Recognition of a plasminogen kringle domain by an antibody Fv

The starting design was an antibody Fv set against a surface made mostly of loops on a kringle domain of plasminogen from Notamacropus eugenii.

Target sequence: ECYEGKGENYRGTTSTTISGKKCQAWSSMTPHQHKKTPDNFPNADLIRNYCRNPDGDKSPWCYTMDPTVRWEFCNLEKC

Starting design: VH: QVQLVQSGAEVKKPGASVKVSCKASGYTFTSHGFHWVRQAPGQGLEWMGRIHLEYDYTKYAPRLQDRVTMTRDTSTSTVYMELSSLRSEDTAVYYCARELNGLMQYWGQGTTVTVSS VL: DVVMTQSPLSLPVTLGQPASISCKSSQSLQVDPDMNLLNWFQQRPGQSPRRLIYWANTRSSGVPDRFSGSGSGTDFTLKISRVEAEDVGVYYCMQSGQWTHTFGQGTRLEIK

Structure prediction before any mutation:
């Protein structure tokens, strides 16, 4: 599974970060409170805890389930 | 409508334990976190801890972590806070609160716990 | 660990006049450029606390627009544009930017 460009159109199901942490769900505020929710980004496919790029970062990312690490880039390769 | 109803007032002796319940209704119980906050007479609010039902995730204030336990019973939609080794300074009103947007929004009516000899 | 300091601790206000309450954090509460984990609660006499403002500047549902929050990083302000009799009570800031949460000492608002 890989992404094109910056992964803004990546729609795969990878849900782990580059360091192996589990992603937090986009609709969840635990452990990290945030504003990048499905309601606020309806066209970014912020489903479950899948890695996405809703904000034009350099590659797909997610909030992490580690309370001490807010977010990381995901364990994905560029095509 | 979200409603949080807490157990009644308690009078305890030093060294005892107290367990306060908070029954929730009017929403899906398992998708939200709950907090406990206490307030000693004439004093400000003190955050005691949080329990989140969907994740195995409970966090206590460091000053209380050796004496406080927060649990839940999903079948009765109830969260509990137990405080052990009670001291007179634990005399307070104890509030439960449920999250909205990850932060305390809905509050119970409070439970008065009095610790006296 | 995170210390929240409010000022003033007692705030007498004439009805209809503005009020301003300051809250300072010992650590930055900013988690994104436009998001700070600083929240405001009101406690009227004899009542449970009520959330007024969250994420520094977002009003909770049912809170009148005369209440507003501002600030970023370590310095935050709650403003009431025109104080009404029902605003009497104690106002608390609270940080939620750590595992734990910390309340300020409270500011008692009174009508003089």
């Amino acid at each position: 599974e890989c992404y094109e460009g910056k992964g803004e159109n990546y729609r795969g199901t990878t849900s782990t970060t580059i360091s192996g942490k589990k992603c937090q769900a986009w609709s969840s505020m635990t452990p990290h409170q945030h504003k990048k929710t499905p309601d606020n980004f309806p066209n970014a496919d912020l489903i479950r805890n899948y890695c996405r790029n809703p904000d034009g970062d350099k590659s797909p990312w997610c909030y992490t389930m580690d309370p001490t690490v807010r977010w990381e880039f995901c364990n994905l390769e560029k095509c | 409508q979200v409603q949080l109803v807490q157990s009644g007032a308690e009078v305890k002796k030093p060294g005892a334990s107290v367990k306060v319940s908070c029954k929730a209704s009017g929403y899906t119980f398992t998708s939200h976190g709950f907090h406990w906050v206490r307030q000693a007479p004439g004093q400000g609010l003190e955050w005691m801890g949080r329990i989140h039902l969907e994740y195995d995730y409970t966090k206590y204030a460091p000053r209380l972590q050796d004496r406080v336990t927060m649990t839940r019973d999903t079948s009765t939609s109830t969260v509990y806070m137990e405080l052990s080794s009670l001291r007179s300074e634990d005399t307070a009103v104890y509030y439960c609160a449920r999250e909205l947007n990850g932060l305390m929004q809905y509050w119970g009516q409070g439970t008065t716990v009095t610790v006296s000899s | 660990d995170v210390v929240m300091t409010q000022s003033p601790l007692s705030l007498p206000v004439t009805l209809g006049q503005p009020a301003s309450i300051s809250c300072k954090s010992s650590q930055s509460l900013q988690v994104d450029p436009d998001m700070n984990l600083l929240n405001w609660f009101q406690q009227r006499p004899g009542q449970s606390p009520r959330r007024l403002i969250y994420w520094a500047n977002t009003r909770s549902s049912g809170v009148p627009d005369r209440f507003s929050g501002s600030g970023s990083g370590t310095d935050f302000t709650l403003k009431i544009s025109r104080v009404e009799a029902e605003d009497v009570g104690v106002y608390y800031c609270m940080q939620s930017g750590q595992w734990t949460h910390t309340f300020g000492q409270g500011t008692r608002l009174e009508i003089k």

All structures and changes in binding were computed, not measured. Residues are numbered sequentially along each chain rather than by an antibody convention.

Heavy His52, Tyr55 and Tyr57 gathered around target Thr30. Light Met35, Leu37, Trp55 and Ser96 surrounded target Gln33, while light Trp99 rested on target Pro67 and light Asp32 formed a salt bridge with target Arg70. Each step mutated the best design so far, called the template.

The first step was heavy Y55L+Y57L. Tyr55 had hydrogen-bonded to target Ser28 and lain against Thr30 and Met65, while Tyr57 had covered target Thr30 and Pro67. When the pair was modeled, the stability of the complex was essentially unaffected, and the template stood. Leu55 kept only target Met65, and Leu57 merely grazed its former partners. Neither aromatic ring, it seemed, was indispensable.

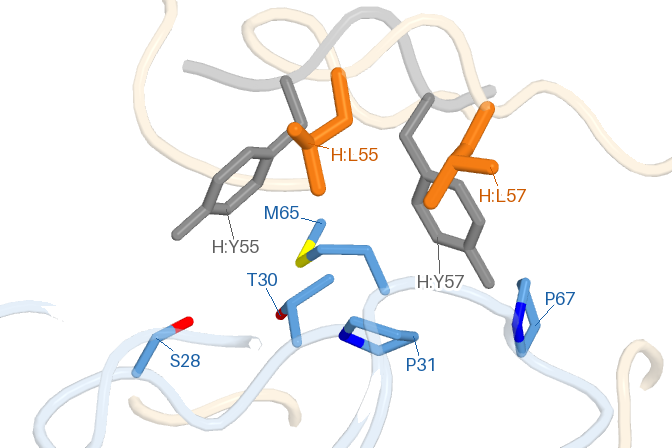
Heavy Y55L+Y57L, with old side chains in gray, new ones in orange, and target Ser28, Thr30, Pro31, Met65 and Pro67 in blue. These views use one predicted model apiece and draw its polar contacts as dashes; the text counts only contacts that most of the models share.

Light V31K replaced a valine that leaned on target Arg70. The variant was predicted probably to bind less well and was set aside. Lys31 still lay against the arginine, and heavy Tyr57 gained contact with target Pro31. Bringing two positive charges together may have outweighed that extra packing.

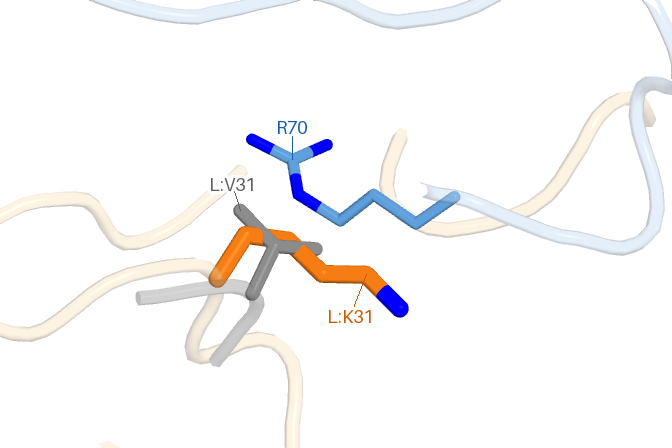
Light V31K beside target Arg70.

Heavy E99A+N101W altered CDR-H3, where Glu99 had brushed target Thr30 and Asn101 had brushed target Met29 and Gln33. Predicted affinity fell far below that of the template, which was kept. The variant could not be placed reliably on the target, so contacts offered no explanation. The bulky indole or the loss of the glutamate might have disturbed the loop.

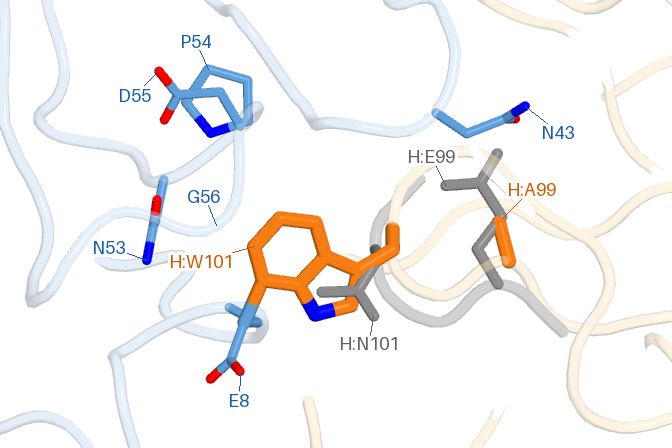
Heavy E99A+N101W, with the template overlaid on the variant's pose, near target Glu8, Asn43, Asn53 and Asp55.

Light D34Y changed a residue whose backbone hydrogen-bonded to target Lys35. The modeled grip was neither appreciably tighter nor looser, and the aspartate stayed. Tyr34 made the same bond, as expected of an interaction that needs no particular side chain. Elsewhere, heavy Tyr57 reached target Pro31 and heavy Tyr55 lost its bond to target Ser28.

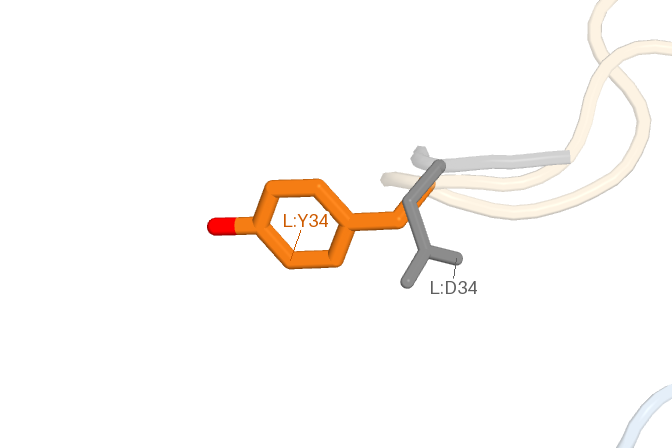
Light D34Y, with no target residue near enough to be drawn.

The next step combined heavy N101L with light V31W+M35H+W99Q. Heavy Asn101 had skimmed target Met29 and Gln33. In the light chain, Val31 had met target Arg70, Met35 had stretched along target Gln33, His34 and Lys35, and Trp99 had covered target Pro67. The variant was computed to bind far less strongly and was dropped. No dependable arrangement of the complex emerged, and the damage could not be assigned to any one mutation.

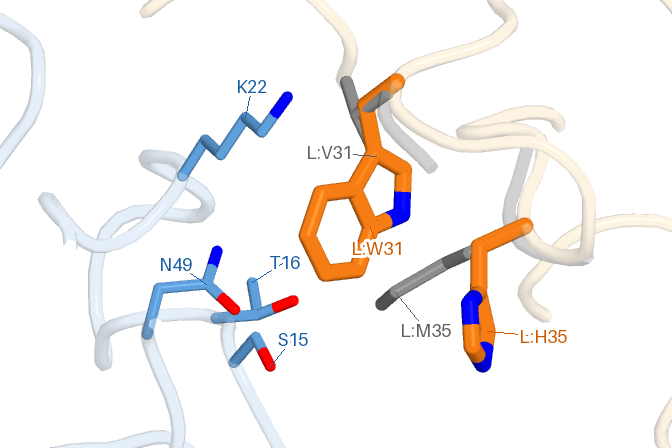
Light V31W+M35H, with the template overlaid on the variant's pose, near target Ser15, Thr16, Lys22 and Asn49.

Heavy Y57F+L103I removed the hydroxyl from the tyrosine on target Thr30 and Pro67 and shifted the branch point of the side chain on target Gln33. In the model this looked like a better binder, and it became the template. Phe57 spanned target Thr30, Pro31 and Pro67, and Ile103 stayed on target Gln33, although heavy Tyr55 lost its bond to target Ser28. A nonpolar ring plausibly suited the prolines, but the two mutations were not tested apart.

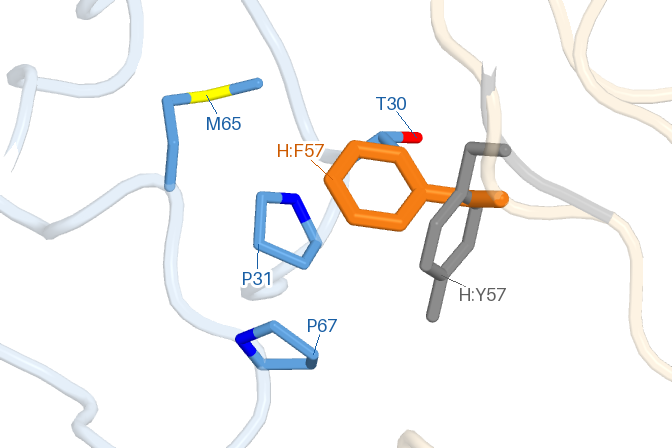
Heavy Y57F among target Thr30, Pro31, Met65 and Pro67.

Heavy I103K was paired with light Q98V. The isoleucine had sat against target Gln33, and the glutamine had only fringed target Pro31, Pro67 and Thr68. On modeling, the complex was about as stable as before, so neither was adopted. Light Val98 settled against target Pro31, His32 and Pro67, whereas heavy Lys103 nearly let go of target Gln33. Heavy Asn101 and Gly102 picked up contacts with target Met29 and Gln33 as light Trp55 and Ser96 gave some up, suggesting a roughly even exchange.

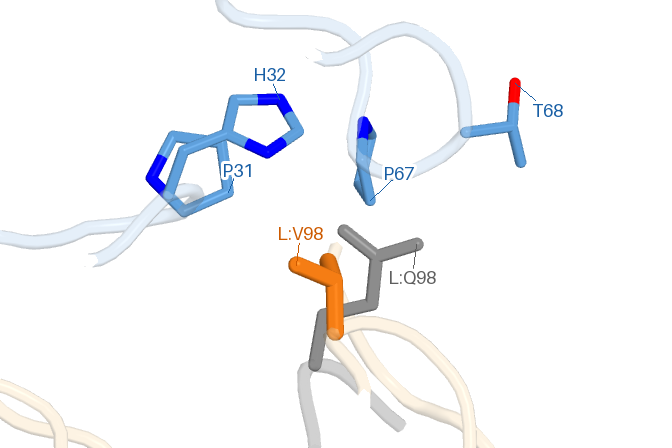
Light Q98V with target Pro31, His32, Pro67 and Thr68.

Heavy N101Y came together with light W55Q. The asparagine had just reached target Met29, while the tryptophan had lain across target Met29, Gln33 and Lys35 and hydrogen-bonded to Gln33. The expected binding was far worse, and the template was retained. The bound geometry was too uncertain to read. Loss of the broad indole surface was one plausible cause, and crowding at heavy position 101 another.

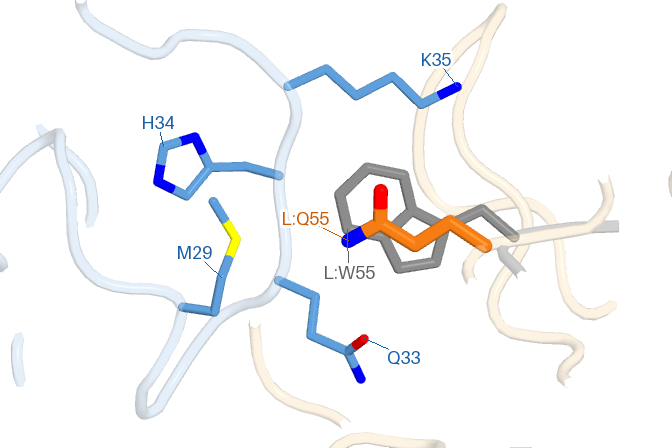
Light W55Q with target Met29, Gln33, His34 and Lys35.

Heavy F57M with light Q98Y replaced the ring on target Thr30, Pro31 and Pro67 and the glutamine loosely adjoining target Pro31, Pro67 and Thr68. Predicted affinity held about level, leaving the template unchanged. Heavy Met57 kept target Thr30 and Pro31, light Tyr98 covered both prolines, and light Trp55 ceased to pack against target Gln33. One chain may have supplied the proline contact that the other surrendered.

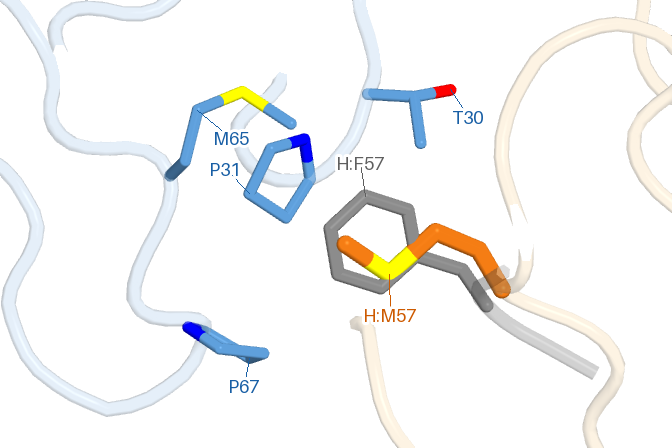
Heavy F57M near target Thr30, Pro31, Met65 and Pro67.

Heavy F57L with light Q98S changed the same two residues beside the target prolines. The computed hold was much the same, and the pair was not carried forward. Heavy Leu57 made only glancing contacts with target Thr30, Pro31, Met65 and Pro67, but light Ser98 hydrogen-bonded to the backbone of target Pro67. That bond may have offset the thinner packing.

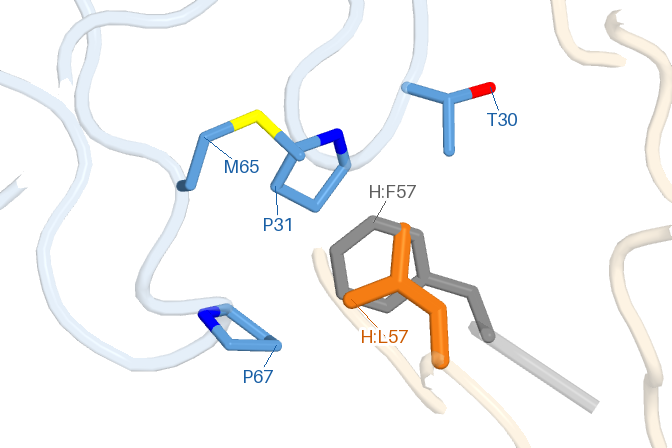
Heavy F57L near target Thr30, Pro31, Met65 and Pro67.

Light D34Q returned to the residue bonded through its backbone to target Lys35. The variant was predicted to bind about as strongly as the template, which remained in place. The bond persisted, while heavy Tyr55 gained packing with target Ser28 and light Gln98 with target Pro67. As with tyrosine at this position, the main chain appeared to matter more than the side chain.

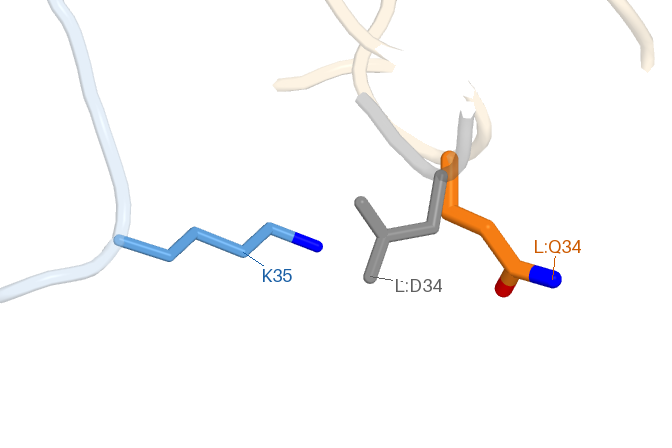
Light D34Q beside target Lys35.

Light S96T added a methyl group to a serine whose backbone hydrogen-bonded to target Gln33. The modeled variant looked neither better nor worse as a binder, and serine was kept. Thr96 still bonded to the glutamine. Light Trp99 gained target Pro31, while heavy Phe57 lost packing with target Pro67 and light Trp55 with target Gln33. The methyl was apparently absorbed by small adjustments.

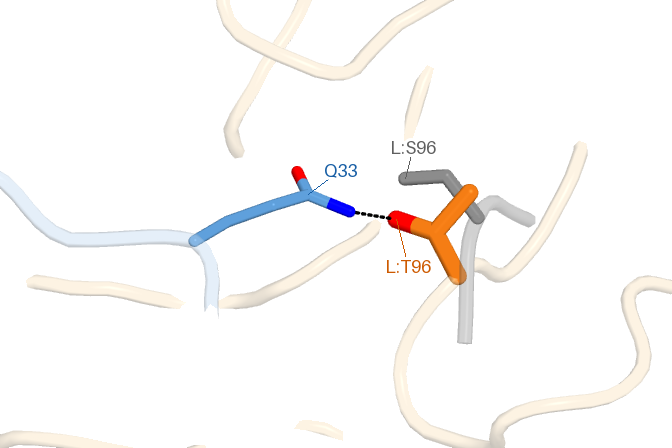
Light S96T beside target Gln33.

Heavy T28S and light H101D changed residues in CDR-H1 and CDR-L3 that had no persistent contact with the target. When they were modeled, the complex was stabilized, and both entered the template. Neither new residue held the target either, and the only gain was light Trp99 resting on target Pro31. An indirect effect on loop shape was possible, but the contacts did little to explain the result.

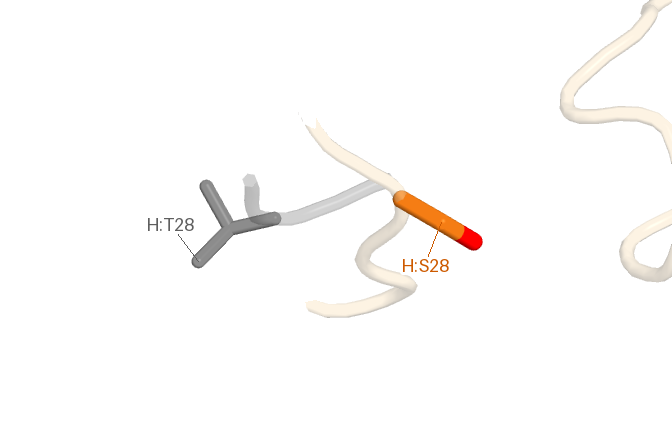
Heavy T28S, with the template overlaid on the variant's pose and no target residue near enough to be drawn.

Light M35L replaced the methionine lying along target Gln33, His34 and Lys35. The variant was expected to bind slightly better and became the template. Leu35 retained target His34 and Lys35 but left Gln33. Leucine has fewer rotatable bonds than methionine, so it may have lost less freedom on binding.

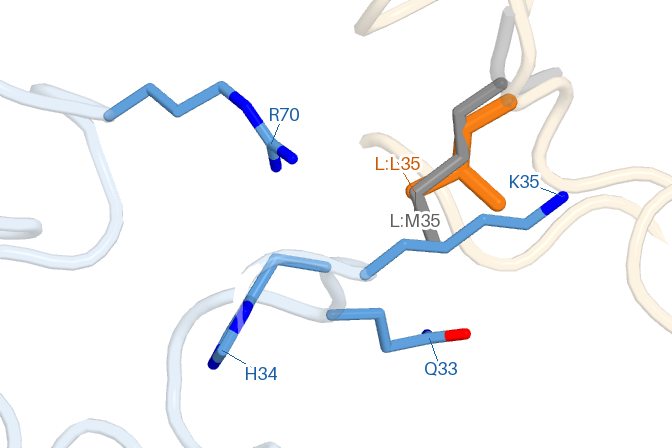
Light M35L with target Gln33, His34, Lys35 and Arg70.

Light D32W+S96L changed the aspartate paired with target Arg70 and the serine bonded through its backbone to target Gln33. Predicted affinity diminished sharply, and the variant was discarded. It had no trustworthy binding mode. Removing the charge needed for the salt bridge, crowding the space beside target Gln33, or both could have been responsible.

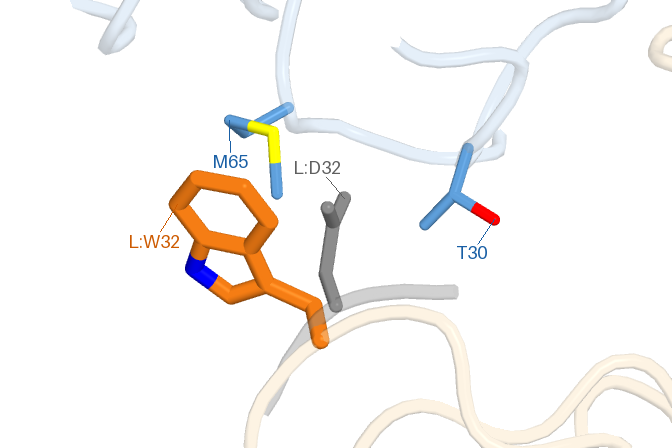
Light D32W, with the template overlaid on the variant's pose, near target Thr30 and Met65.

Heavy N101E was combined with light Q98S+W99E+D101H. Heavy Asn101 had grazed target Met29 and Gln33, and light Trp99 had covered target Pro31 and Pro67. Light Gln98 and Asp101 had no lasting target contact. The predicted grip was tighter, and all four mutations were carried forward, restoring light His101. Light Ser98 nestled against target Pro31 and Pro67 and hydrogen-bonded to the latter's backbone. Light Glu99 kept target Pro67, heavy Glu101 only brushed target Met29, and light His101 stayed clear. The serine's bond may have helped, as may acidic groups facing a site that included target Lys35 and Arg70, but no contribution was isolated.

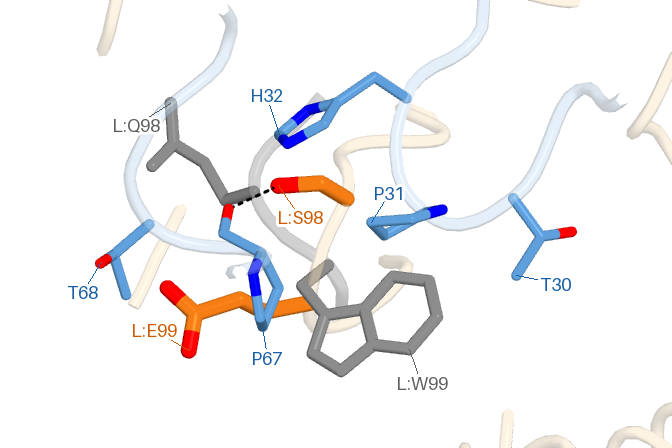
Light Q98S+W99E with target Thr30, Pro31, His32, Pro67 and Thr68.

Heavy Y55I replaced a tyrosine that by then rested only on target Met65. The variant was computed to bind more strongly and took over as the template. Ile55 scarcely reached the methionine, so added contact did not explain the gain. The ring may have been awkward to accommodate, a reading compatible with the earlier tolerance of leucine here alongside heavy Y57L.

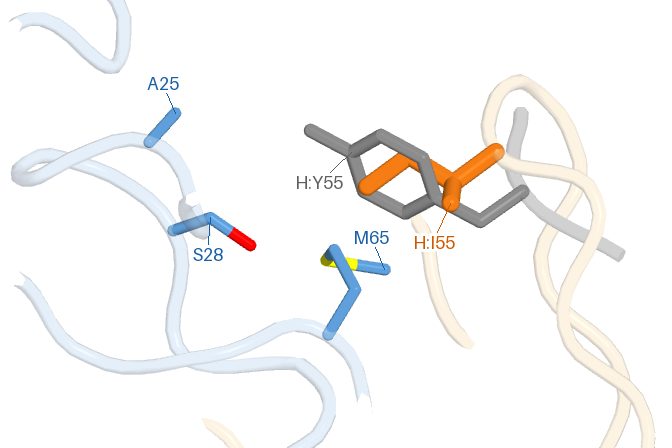
Heavy Y55I with target Ala25, Ser28 and Met65.

This variant was the best of the series, with predicted binding far better than that of the starting design. It carried heavy T28S+Y55I+Y57F+N101E+L103I and light M35L+Q98S+W99E.

Final design: VH: QVQLVQSGAEVKKPGASVKVSCKASGYSFTSHGFHWVRQAPGQGLEWMGRIHLEIDFTKYAPRLQDRVTMTRDTSTSTVYMELSSLRSEDTAVYYCARELEGIMQYWGQGTTVTVSS VL: DVVMTQSPLSLPVTLGQPASISCKSSQSLQVDPDLNLLNWFQQRPGQSPRRLIYWANTRSSGVPDRFSGSGSGTDFTLKISRVEAEDVGVYYCMQSGSETHTFGQGTRLEIK

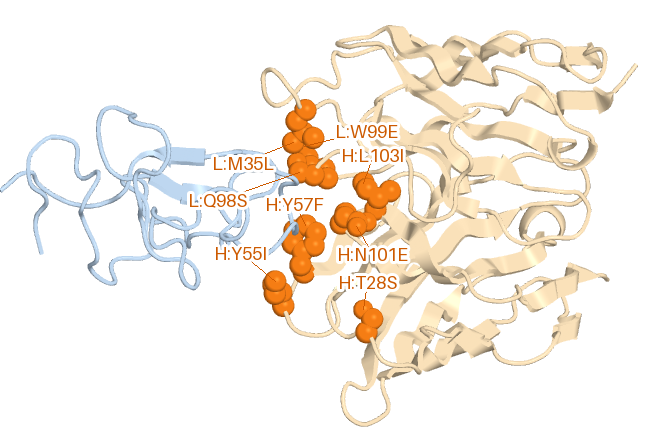
The whole final complex, with the target in pale blue, the binder in pale orange and side chains that differ from the start as orange spheres.

The predictions favored a binder that covered target Thr30, Pro31 and Pro67 from both chains. Heavy His52 and Phe57 supplied packing, joined by a small hydrogen-bond donor at light 98 and glutamate at light 99. Methionine or leucine could stand in at heavy 57 when light 98 changed too, and heavy 55 did better with isoleucine than with tyrosine. Along target Gln33 to Lys35, the favored arrangement used light Trp55 and Ser96 for hydrogen bonds and light Leu35 and Leu37 for aliphatic packing. Light 34 tolerated varied side chains, although its aspartate added a salt bridge to target Lys35 in the final model. Target Arg70 was best met by the acidic light Asp32 beside the small, uncharged light Val31.

The predictions argued tentatively against a positive charge at light 31. They argued strongly against combinations that put a large hydrophobic or aromatic residue at heavy 101, one of which also removed light Trp55, and against bulky replacement of light Asp32 and Ser96 together. Those large losses all came from multiple mutations, so the cautions apply more firmly to the combinations than to any single residue.